The starting design is an antibody Fv that sits against a largely helical face of parvalbumin alpha from Triakis semifasciata. All structures and binding changes here are computed, and none has been confirmed by measurement.

Target: PMTKVLKADDINKAISAFKDPGTFDYKRFFHLVGLKGKTDAQVKEVFEILDKDQSGFIEEEELKGVLKGFSAHGRDLNDTETKALLAAGDSDHDGKIGADEFAKMVAQA

Starting design: VH: QITLKESGPTLVKPTQTLTLTCTVSGFPPGDLDAHWIRQPPGKALEWLGVIYDDDITDYNAAFMSRLTITKDNSKNQVVLTMNNMDPVDTATYYCAREGEFSDAFAYWGQGTLVTVSS VL: DIQMTQSPSSLSASVGDRVTITCKASQDIDDDLAWYQQKPGKAPKLLIYDATTRQTGVPDRFSGSGYGTDFTFTISSLQPEDIATYFCQQSNSEVYTFGQGTKLEIK

A model of the two together, with the target as the first chain:
């Protein structure tokens, strides 16, 4: 579970901060959720939790529900938020985010 | 260790505004947050809301029209303000904090009974 | 809101007895369930979180089990100091909700 890597209080705070549709900002989210200060191994562990089908990639449909990967009561991102998040992380333009791309997103946040 | 203590009036008249203060100690600098939870006599606990260290708030929808949670970092205080009190709001009011790696409330104040009487 | 239904509402048992209390959620809450002990005039004390994990300092006679909607809290050998009301609480939704409690007495 995500609470093995991230503090429950930080997760809840981050989810609450972006409860209104259209307000999601991934850099601020990573800061609030406590991911920015984690080791590379911990960031990889978070990626593996988000990659529910264990494909090695987070695809657009999984990104829509990314907040639910952190907490059961997280909302879906709207289409604009999802596409912006994908664009920020999909540096090789294959339509999905791999572990290295995810780690880069965390490092640059 | 983290400790919490509620203070404020014990008697409020209907329609008045309740203000309760939770004084928190034992937390790292910049980490002042607390939940408010109440317990009507003989009834289940009711979660009211939370304020986090970044001033992000979240409220139980059943109360949000008359509920405000604020804080004063210089005094280590989290403040509950609840408008338009009614006798059904008579309860023991607690402030609480979650455990580090759990959504469960590991830290509770002693509680303060607030009676709302006509 | 997610409704938490406890049973029984009260219970009498002897020292040394195995005591079991159940909690049912109105919808699937995974393992996001906690158990509290509350003595008269005192704040609740956290015993179990994440359905099965004992809080630090809680004796091992207290345990929890379950996943989804049906949860069980057990005291393996009841002690005189265990007289209290016991509550479950879910944290799966934005609004945390609590069971109505089970009052435990020693006969």
């Amino acid at each position: 579970p995500m609470t093995k890597v991230l503090k429950a209080d930080d997760i809840n705070k981050a989810i609450s901060a972006f409860k209104d549709p259209g307000t999601f900002d991934y850099k601020r989210f990573f800061h609030l959720v406590g991911l920015k200060g984690k080791t590379d191994a911990q960031v990889k562990e978070v990626f593996e939790i988000l990659d529910k089908d264990q494909s090695g990639f987070i695809e657009e449909e999984e990104l829509k529900g990314v907040l639910k990967g952190f907490s059961a009561h997280g909302r879906d991102l709207n289409d604009t938020e999802t596409k912006a998040l994908l664009a920020a992380g999909d540096s090789d333009h294959d339509g999905k985010i791999g572990a290295d791309e995810f780690a880069k997103m965390v490092a640059q946040a | 260790q983290i400790t919490l203590k509620e203070s404020g009036p014990t008697l409020v008249k209907p329609t008045q505004t309740l203000t309760l203060t939770c004084t928190v100690s034992g937390f790292p600098p910049g980490d002042l947050d607390a939940h408010w939870i109440r317990q009507p006599p003989g009834k289940a606990l009711e979660w009211l809301g939370v304020i986090y260290d970044d001033d992000i708030t979240d409220y139980n929808a059943a109360f949000m029209s008359r509920l405000t949670i604020t804080k004063d970092n210089s005094k280590n205080q989290v403040v509950l303000t609840m408008n338009n009190m009614d006798p059904v709001d008579t309860a023991t009011y607690y402030c609480a904090r979650e455990g580090e790696f759990s959504d469960a409330f590991a830290y509770w104040g002693q509680g303060t009974l607030v009676t709302v009487s006509s | 809101d997610i409704q938490m239904t406890q049973s029984p509402s009260s219970l009498s048992a002897s020292v040394g007895d195995r005591v079991t209390i159940t909690c049912k959620a109105s919808q699937d809450i995974d393992d996001d369930l906690a158990w509290y002990q509350q003595k008269p005039g005192k704040a609740p004390k956290l015993l179990i979180y994440d359905a099965t994990t004992r809080q630090t300092g809680v004796p091992d006679r207290f345990s929890g089990s379950g996943y989804g909607t049906d949860f069980t809290f057990t005291i393996s050998s009841l002690q005189p100091e265990d007289i209290a009301t016991y509550f479950c609480q879910q944290s799966n939704s934005e609004v945390y909700t609590f069971g109505q409690g089970t009052k435990l007495e020693i006969k």

Binder residues carry H: (heavy chain) or L: (light chain) and are numbered sequentially along each chain; target residues have no prefix.

In CDR-H2, H:Y52 lies against D9, N12 and K13, while H:I56 rests on K13, S16, A17 and L32. H:D53 and H:D54 form salt bridges with K13. CDR-H3 reaches K7, A8 and N12, and the acidic H:D31, H:D33 and H:E98 lie near D9.

## Design 1

Is complex formation favoured or disfavoured by H:E100D, H:F101Y and H:D103E together? Slightly favoured, in the prediction.

Within CDR-H3, the shorter H:D100 keeps the backbone hydrogen bond to A8 but stops leaning on K7, which H:Y101 now does. H:E103 retains the hydrogen bond to N12 and adds packing. No single substitution can be credited, and all three enter the parent sequence, the best so far and the basis for the next design.

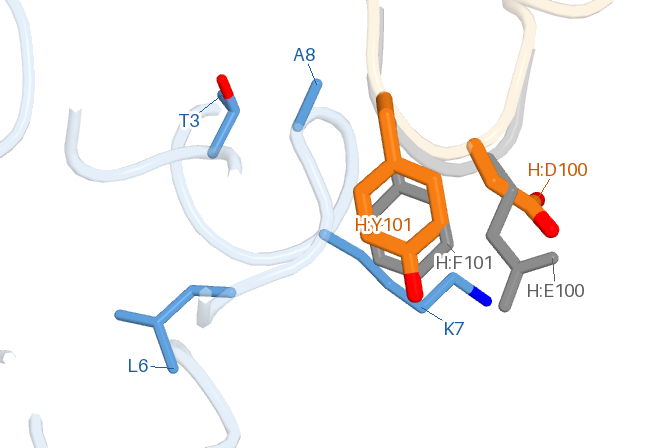
H:F101Y and H:E100D beside T3, L6, K7 and A8, with old side chains gray, new ones orange and target residues blue. In every panel, a dashed line is a polar contact in that particular model; the description keeps to bonds found in a majority of the models.

## Design 2

Does a variant with H:T57K, H:Y101F and L:D32E bind more tightly or more loosely than the parent sequence? Neither; it is predicted to bind about as well.

H:K57 loses a backbone hydrogen bond to K19, H:F101 trades K7 packing for a backbone bond to T3, and L:E32 only grazes A72. Gains and losses may cancel, and the parent sequence stays.

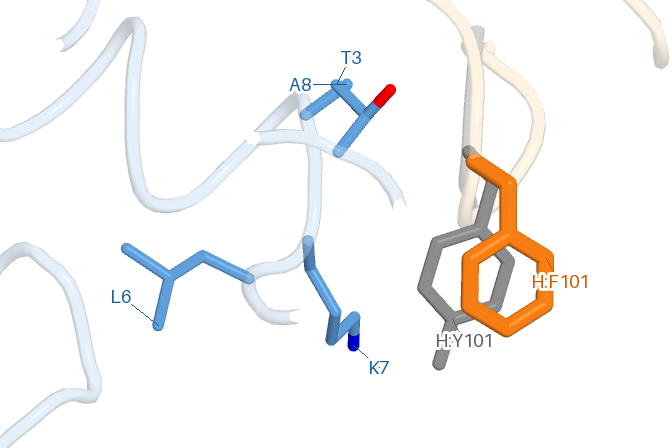
H:Y101F beside T3, L6, K7 and A8.

## Design 3

How does L:N92L fare against the target? Worse, by prediction.

This CDR-L3 leucine settles against A72, which the asparagine hardly reaches. Elsewhere, despite some added packing, H:D100 loses its backbone bond to A8 and H:D54 leaves L32. Those losses may outweigh the gains, and the asparagine is kept.

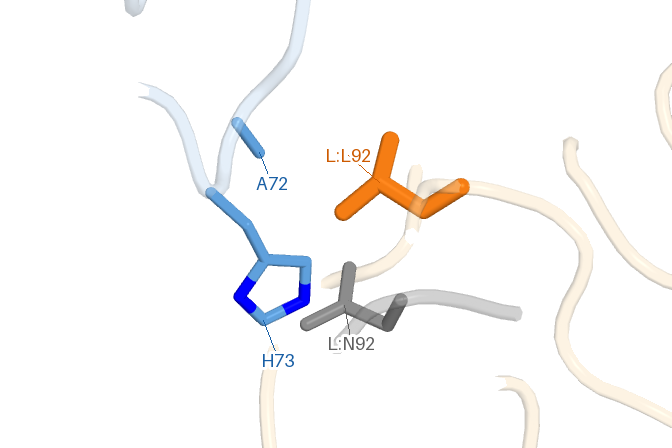
L:N92L beside A72 and H73.

## Design 4

If you tried H:I56Q, what would you anticipate? A large decline in predicted binding.

Isoleucine covers a patch that includes the nonpolar A17 and L32. The glutamine variant cannot be placed reliably, so its contacts are unknown, but a polar amide plausibly suits that patch poorly. Isoleucine stays.

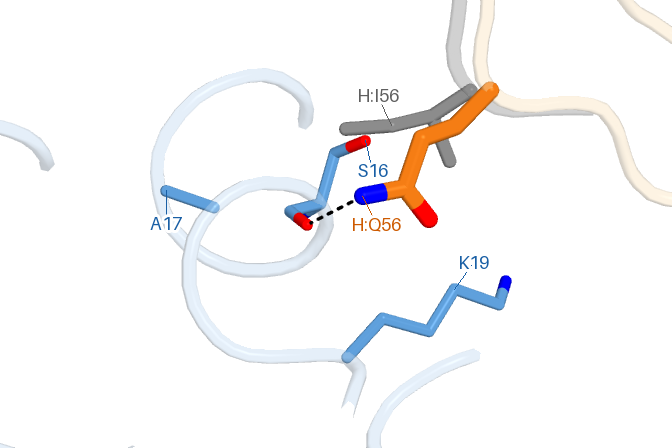
H:I56Q near S16, A17 and K19, with the old binder laid onto the new pose.

## Design 5

How does H:E103A look for binding? Unremarkable, with predicted binding about unchanged.

Alanine gives up the glutamate's hydrogen bond and packing with N12, while L:N92 gains a backbone bond to H73. The glutamate's contacts therefore seem dispensable, or readily offset. The substitution is not carried forward.

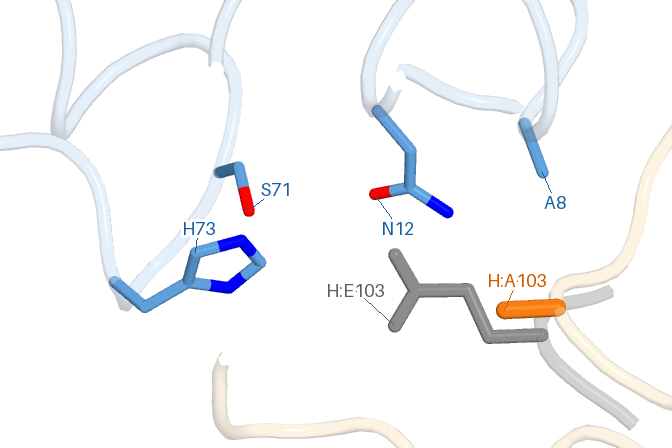
H:E103A beside A8, N12, S71 and H73.

## Design 6

If we introduce H:D53W, should we expect the binder to improve? No, expect a decline.

Tryptophan lies against K13 and hydrogen bonds to S16, but cannot replace the aspartate's charge. The pose shifts, and H:D54 also loses its salt bridge to K13. Although H:D31 picks one up, the original pairing appears preferable and is retained.

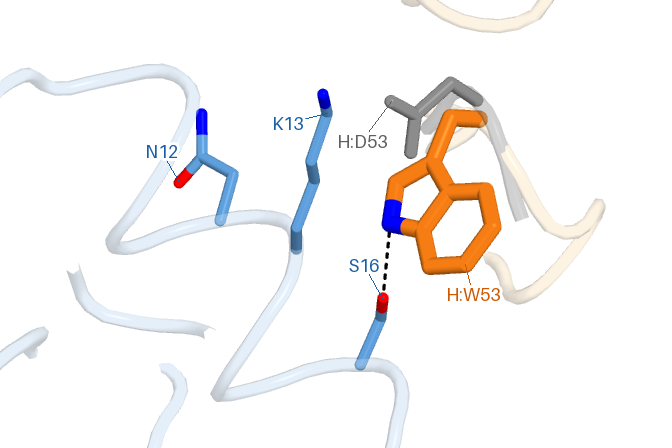
H:D53W near N12, K13 and S16, with the old binder laid onto the new pose.

## Design 7

Does H:I56V favour or disfavour the complex? It disfavours it, according to the prediction.

Valine is still nonpolar and just one carbon smaller, yet no dependable pose emerges. Taken with the glutamine result, this suggests that the patch around A17 and L32 needs reach as well as hydrophobicity. The parent sequence is unchanged.

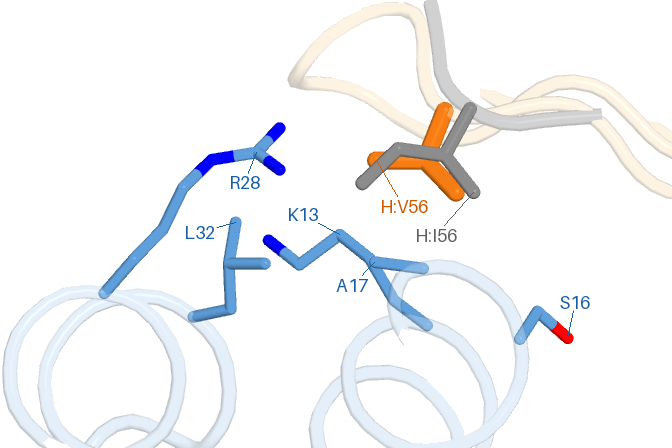
H:I56V beside K13, S16, A17, R28 and L32.

## Design 8

Does the H:D33T variant bind more tightly or more loosely than the parent sequence? More tightly, as modelled.

The CDR-H1 aspartate holds a negative charge near the equally negative D9. Neutral threonine scarcely meets D9, and H:R97 now forms a salt bridge with that residue. Relief of repulsion is the likely reason, and H:T33 joins the parent sequence.

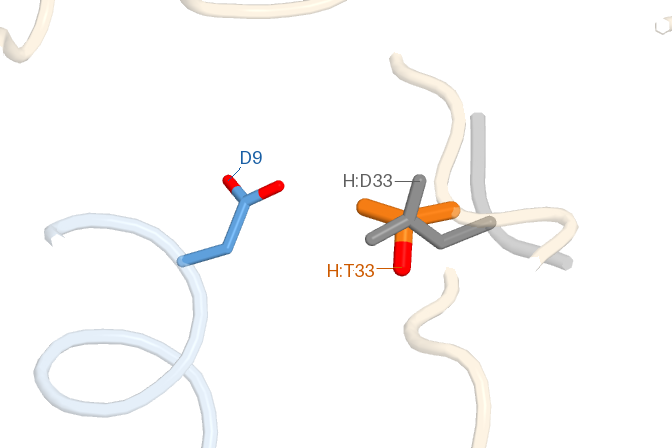
H:D33T beside D9.

## Design 9

How does H:E98L fare compared with the parent sequence? It is predicted to fare better.

Another carboxylate near D9 goes, this time from CDR-H3. Leucine and H:T33 both press against D9, and H:H35 hydrogen bonds to it, though the H:R97 salt bridge is lost. Removing the like charge probably permits a closer fit. H:L98 is carried forward.

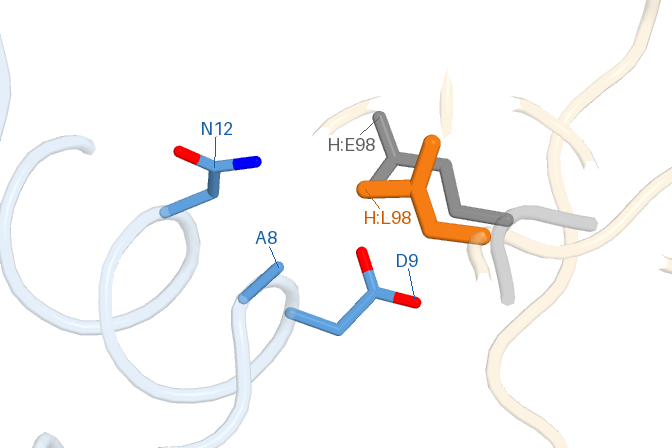
H:E98L beside A8, D9 and N12.

## Design 10

What would you anticipate from L:N92D with L:E94I? Essentially no change in computed binding.

Both CDR-L3 positions go from skimming H73 to engaging it, L:D92 through a backbone hydrogen bond and L:I94 through packing. Meanwhile H:D58 loses its bond to S16 and H:D53 nears the like-charged D10, perhaps offsetting the gain. Neither substitution is kept.

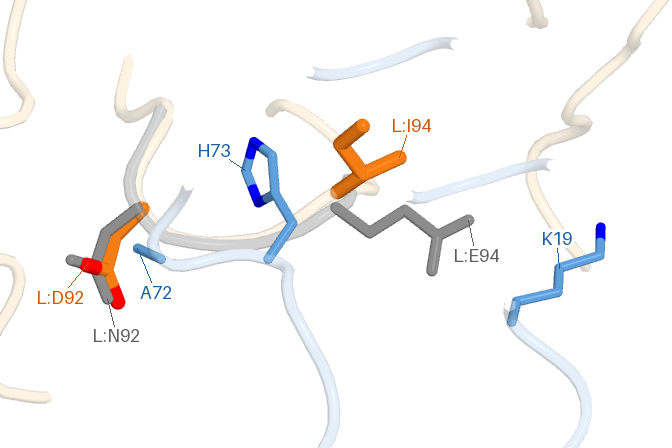
L:N92D and L:E94I beside K19, A72 and H73.

## Design 11

How does L:N92Y look? Neutral, with predicted binding much the same.

Tyrosine rests on A72, as leucine does in design 3, while contacts around S16 rearrange. Neither variant improves, so covering A72 seems to offer little. Asparagine remains.

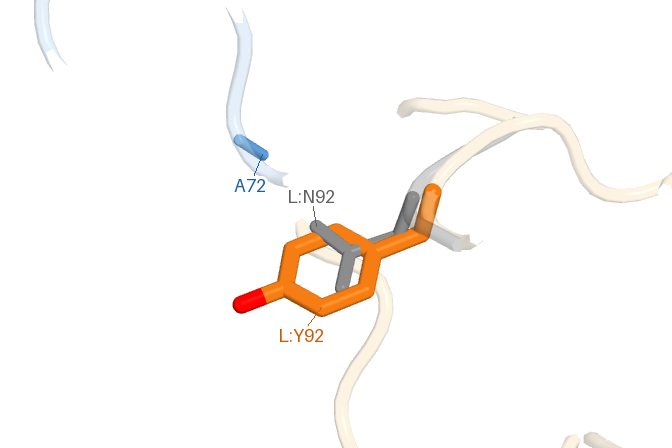
L:N92Y beside A72.

## Design 12

Should we expect H:Y52L with H:Y101M to improve the binder? No, expect a steep decline.

In the parent sequence, H:Y52 spans D9, N12 and K13, while H:Y101 meets T3 through packing and a backbone hydrogen bond. Without these rings the pose is uncertain, so new contacts cannot explain the result. Either substitution could be responsible, and both tyrosines stay.

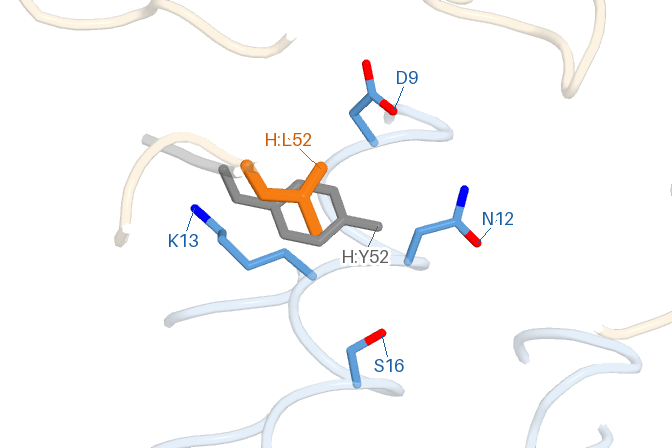
H:Y52L beside D9, N12, K13 and S16.

## Design 13

Is complex formation favoured or disfavoured by L:D32E alone? Neither, in the prediction.

The CDR-L1 aspartate only brushes A72, and glutamate finds no lasting contact, consistent with a peripheral position. H:D54 also loses its salt bridge to K13, and the contacts do not explain why that costs so little. The parent sequence stands.

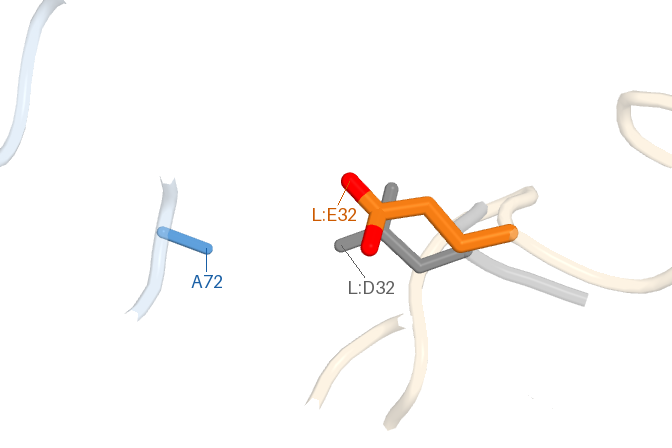
L:D32E beside A72.

## Design 14

Do H:Y52N, H:D100W and L:S93L together tighten or loosen binding? They are predicted to loosen it greatly.

H:N52 still touches K13 but gives up D9 and N12. H:W100 preserves the contacts with K7 and A8, and L:L93 adds a backbone bond to H73. Suspicion falls on the lost tyrosine, though no variant isolates it. All three are dropped.

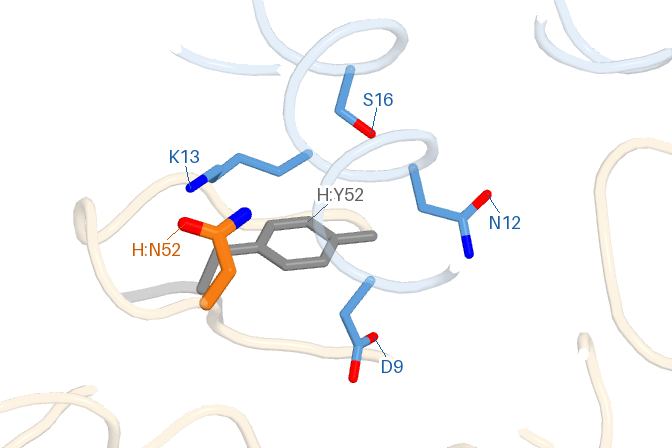
H:Y52N beside D9, N12, K13 and S16.

## Design 15

How does H:S102T with H:E103L fare? Better, by prediction.

H:T102 makes only glancing contact, like the serine before it. H:L103 gives up hydrogen bonds to N12 and H73 and sits lightly by T3, A8 and N12. The contacts do not explain the gain, though shedding a charge may make this loop easier to bury. Both substitutions are kept.

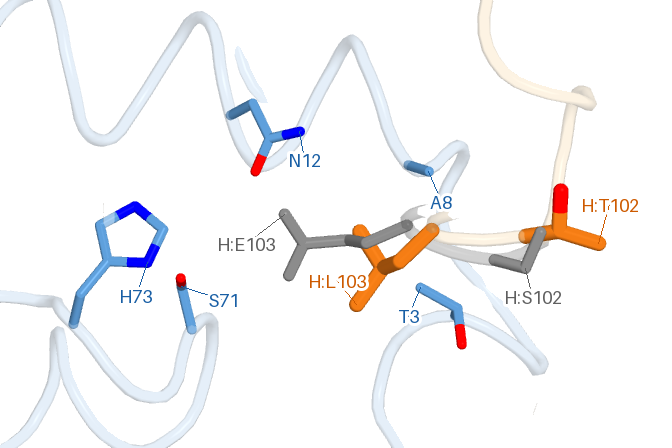
H:E103L and H:S102T beside T3, A8, N12, S71 and H73.

## The resulting design

Design 15 is the best overall, with far better predicted binding than the start and a confidently modelled interface. It differs from the start by H:D33T, H:E98L, H:E100D, H:F101Y, H:S102T and H:D103L.

Final sequence: VH: QITLKESGPTLVKPTQTLTLTCTVSGFPPGDLTAHWIRQPPGKALEWLGVIYDDDITDYNAAFMSRLTITKDNSKNQVVLTMNNMDPVDTATYYCARLGDYTLAFAYWGQGTLVTVSS VL: DIQMTQSPSSLSASVGDRVTITCKASQDIDDDLAWYQQKPGKAPKLLIYDATTRQTGVPDRFSGSGYGTDFTFTISSLQPEDIATYFCQQSNSEVYTFGQGTKLEIK

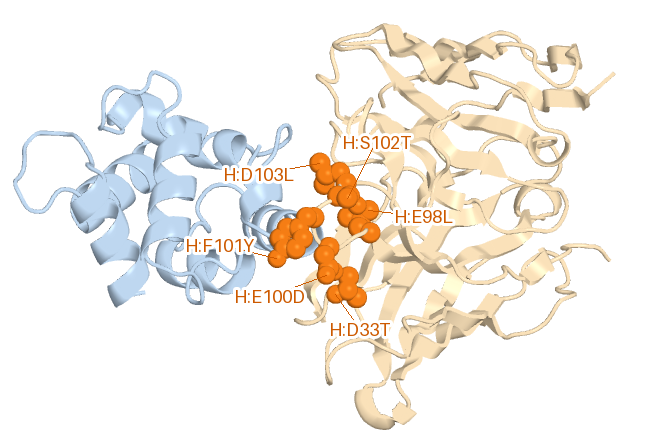
The whole final complex, with the target pale blue, the binder pale orange and side chains that differ from the start as orange spheres.

## What this target wants

The predictions favour an interface carried by the heavy chain. In CDR-H2, that means acidic H:D53 and H:D54 facing K13, isoleucine at H:56 against A17 and L32, and probably the aromatic ring of H:Y52. Around D9, they favour uncharged side chains such as H:T33 and H:L98, with H:H35 supplying a hydrogen bond.

In CDR-H3, H:100 holds A8 through its backbone, and H:Y101 lies along T3, L6 and K7. H:103 does not need an acid, and leucine there is favoured together with H:T102.

The things to avoid are negative charge at H:33 or H:98, a smaller or polar residue at H:56, and a bulky neutral replacement for H:D53. Extra light-chain contact with A72 or H73 brings no predicted gain in these designs.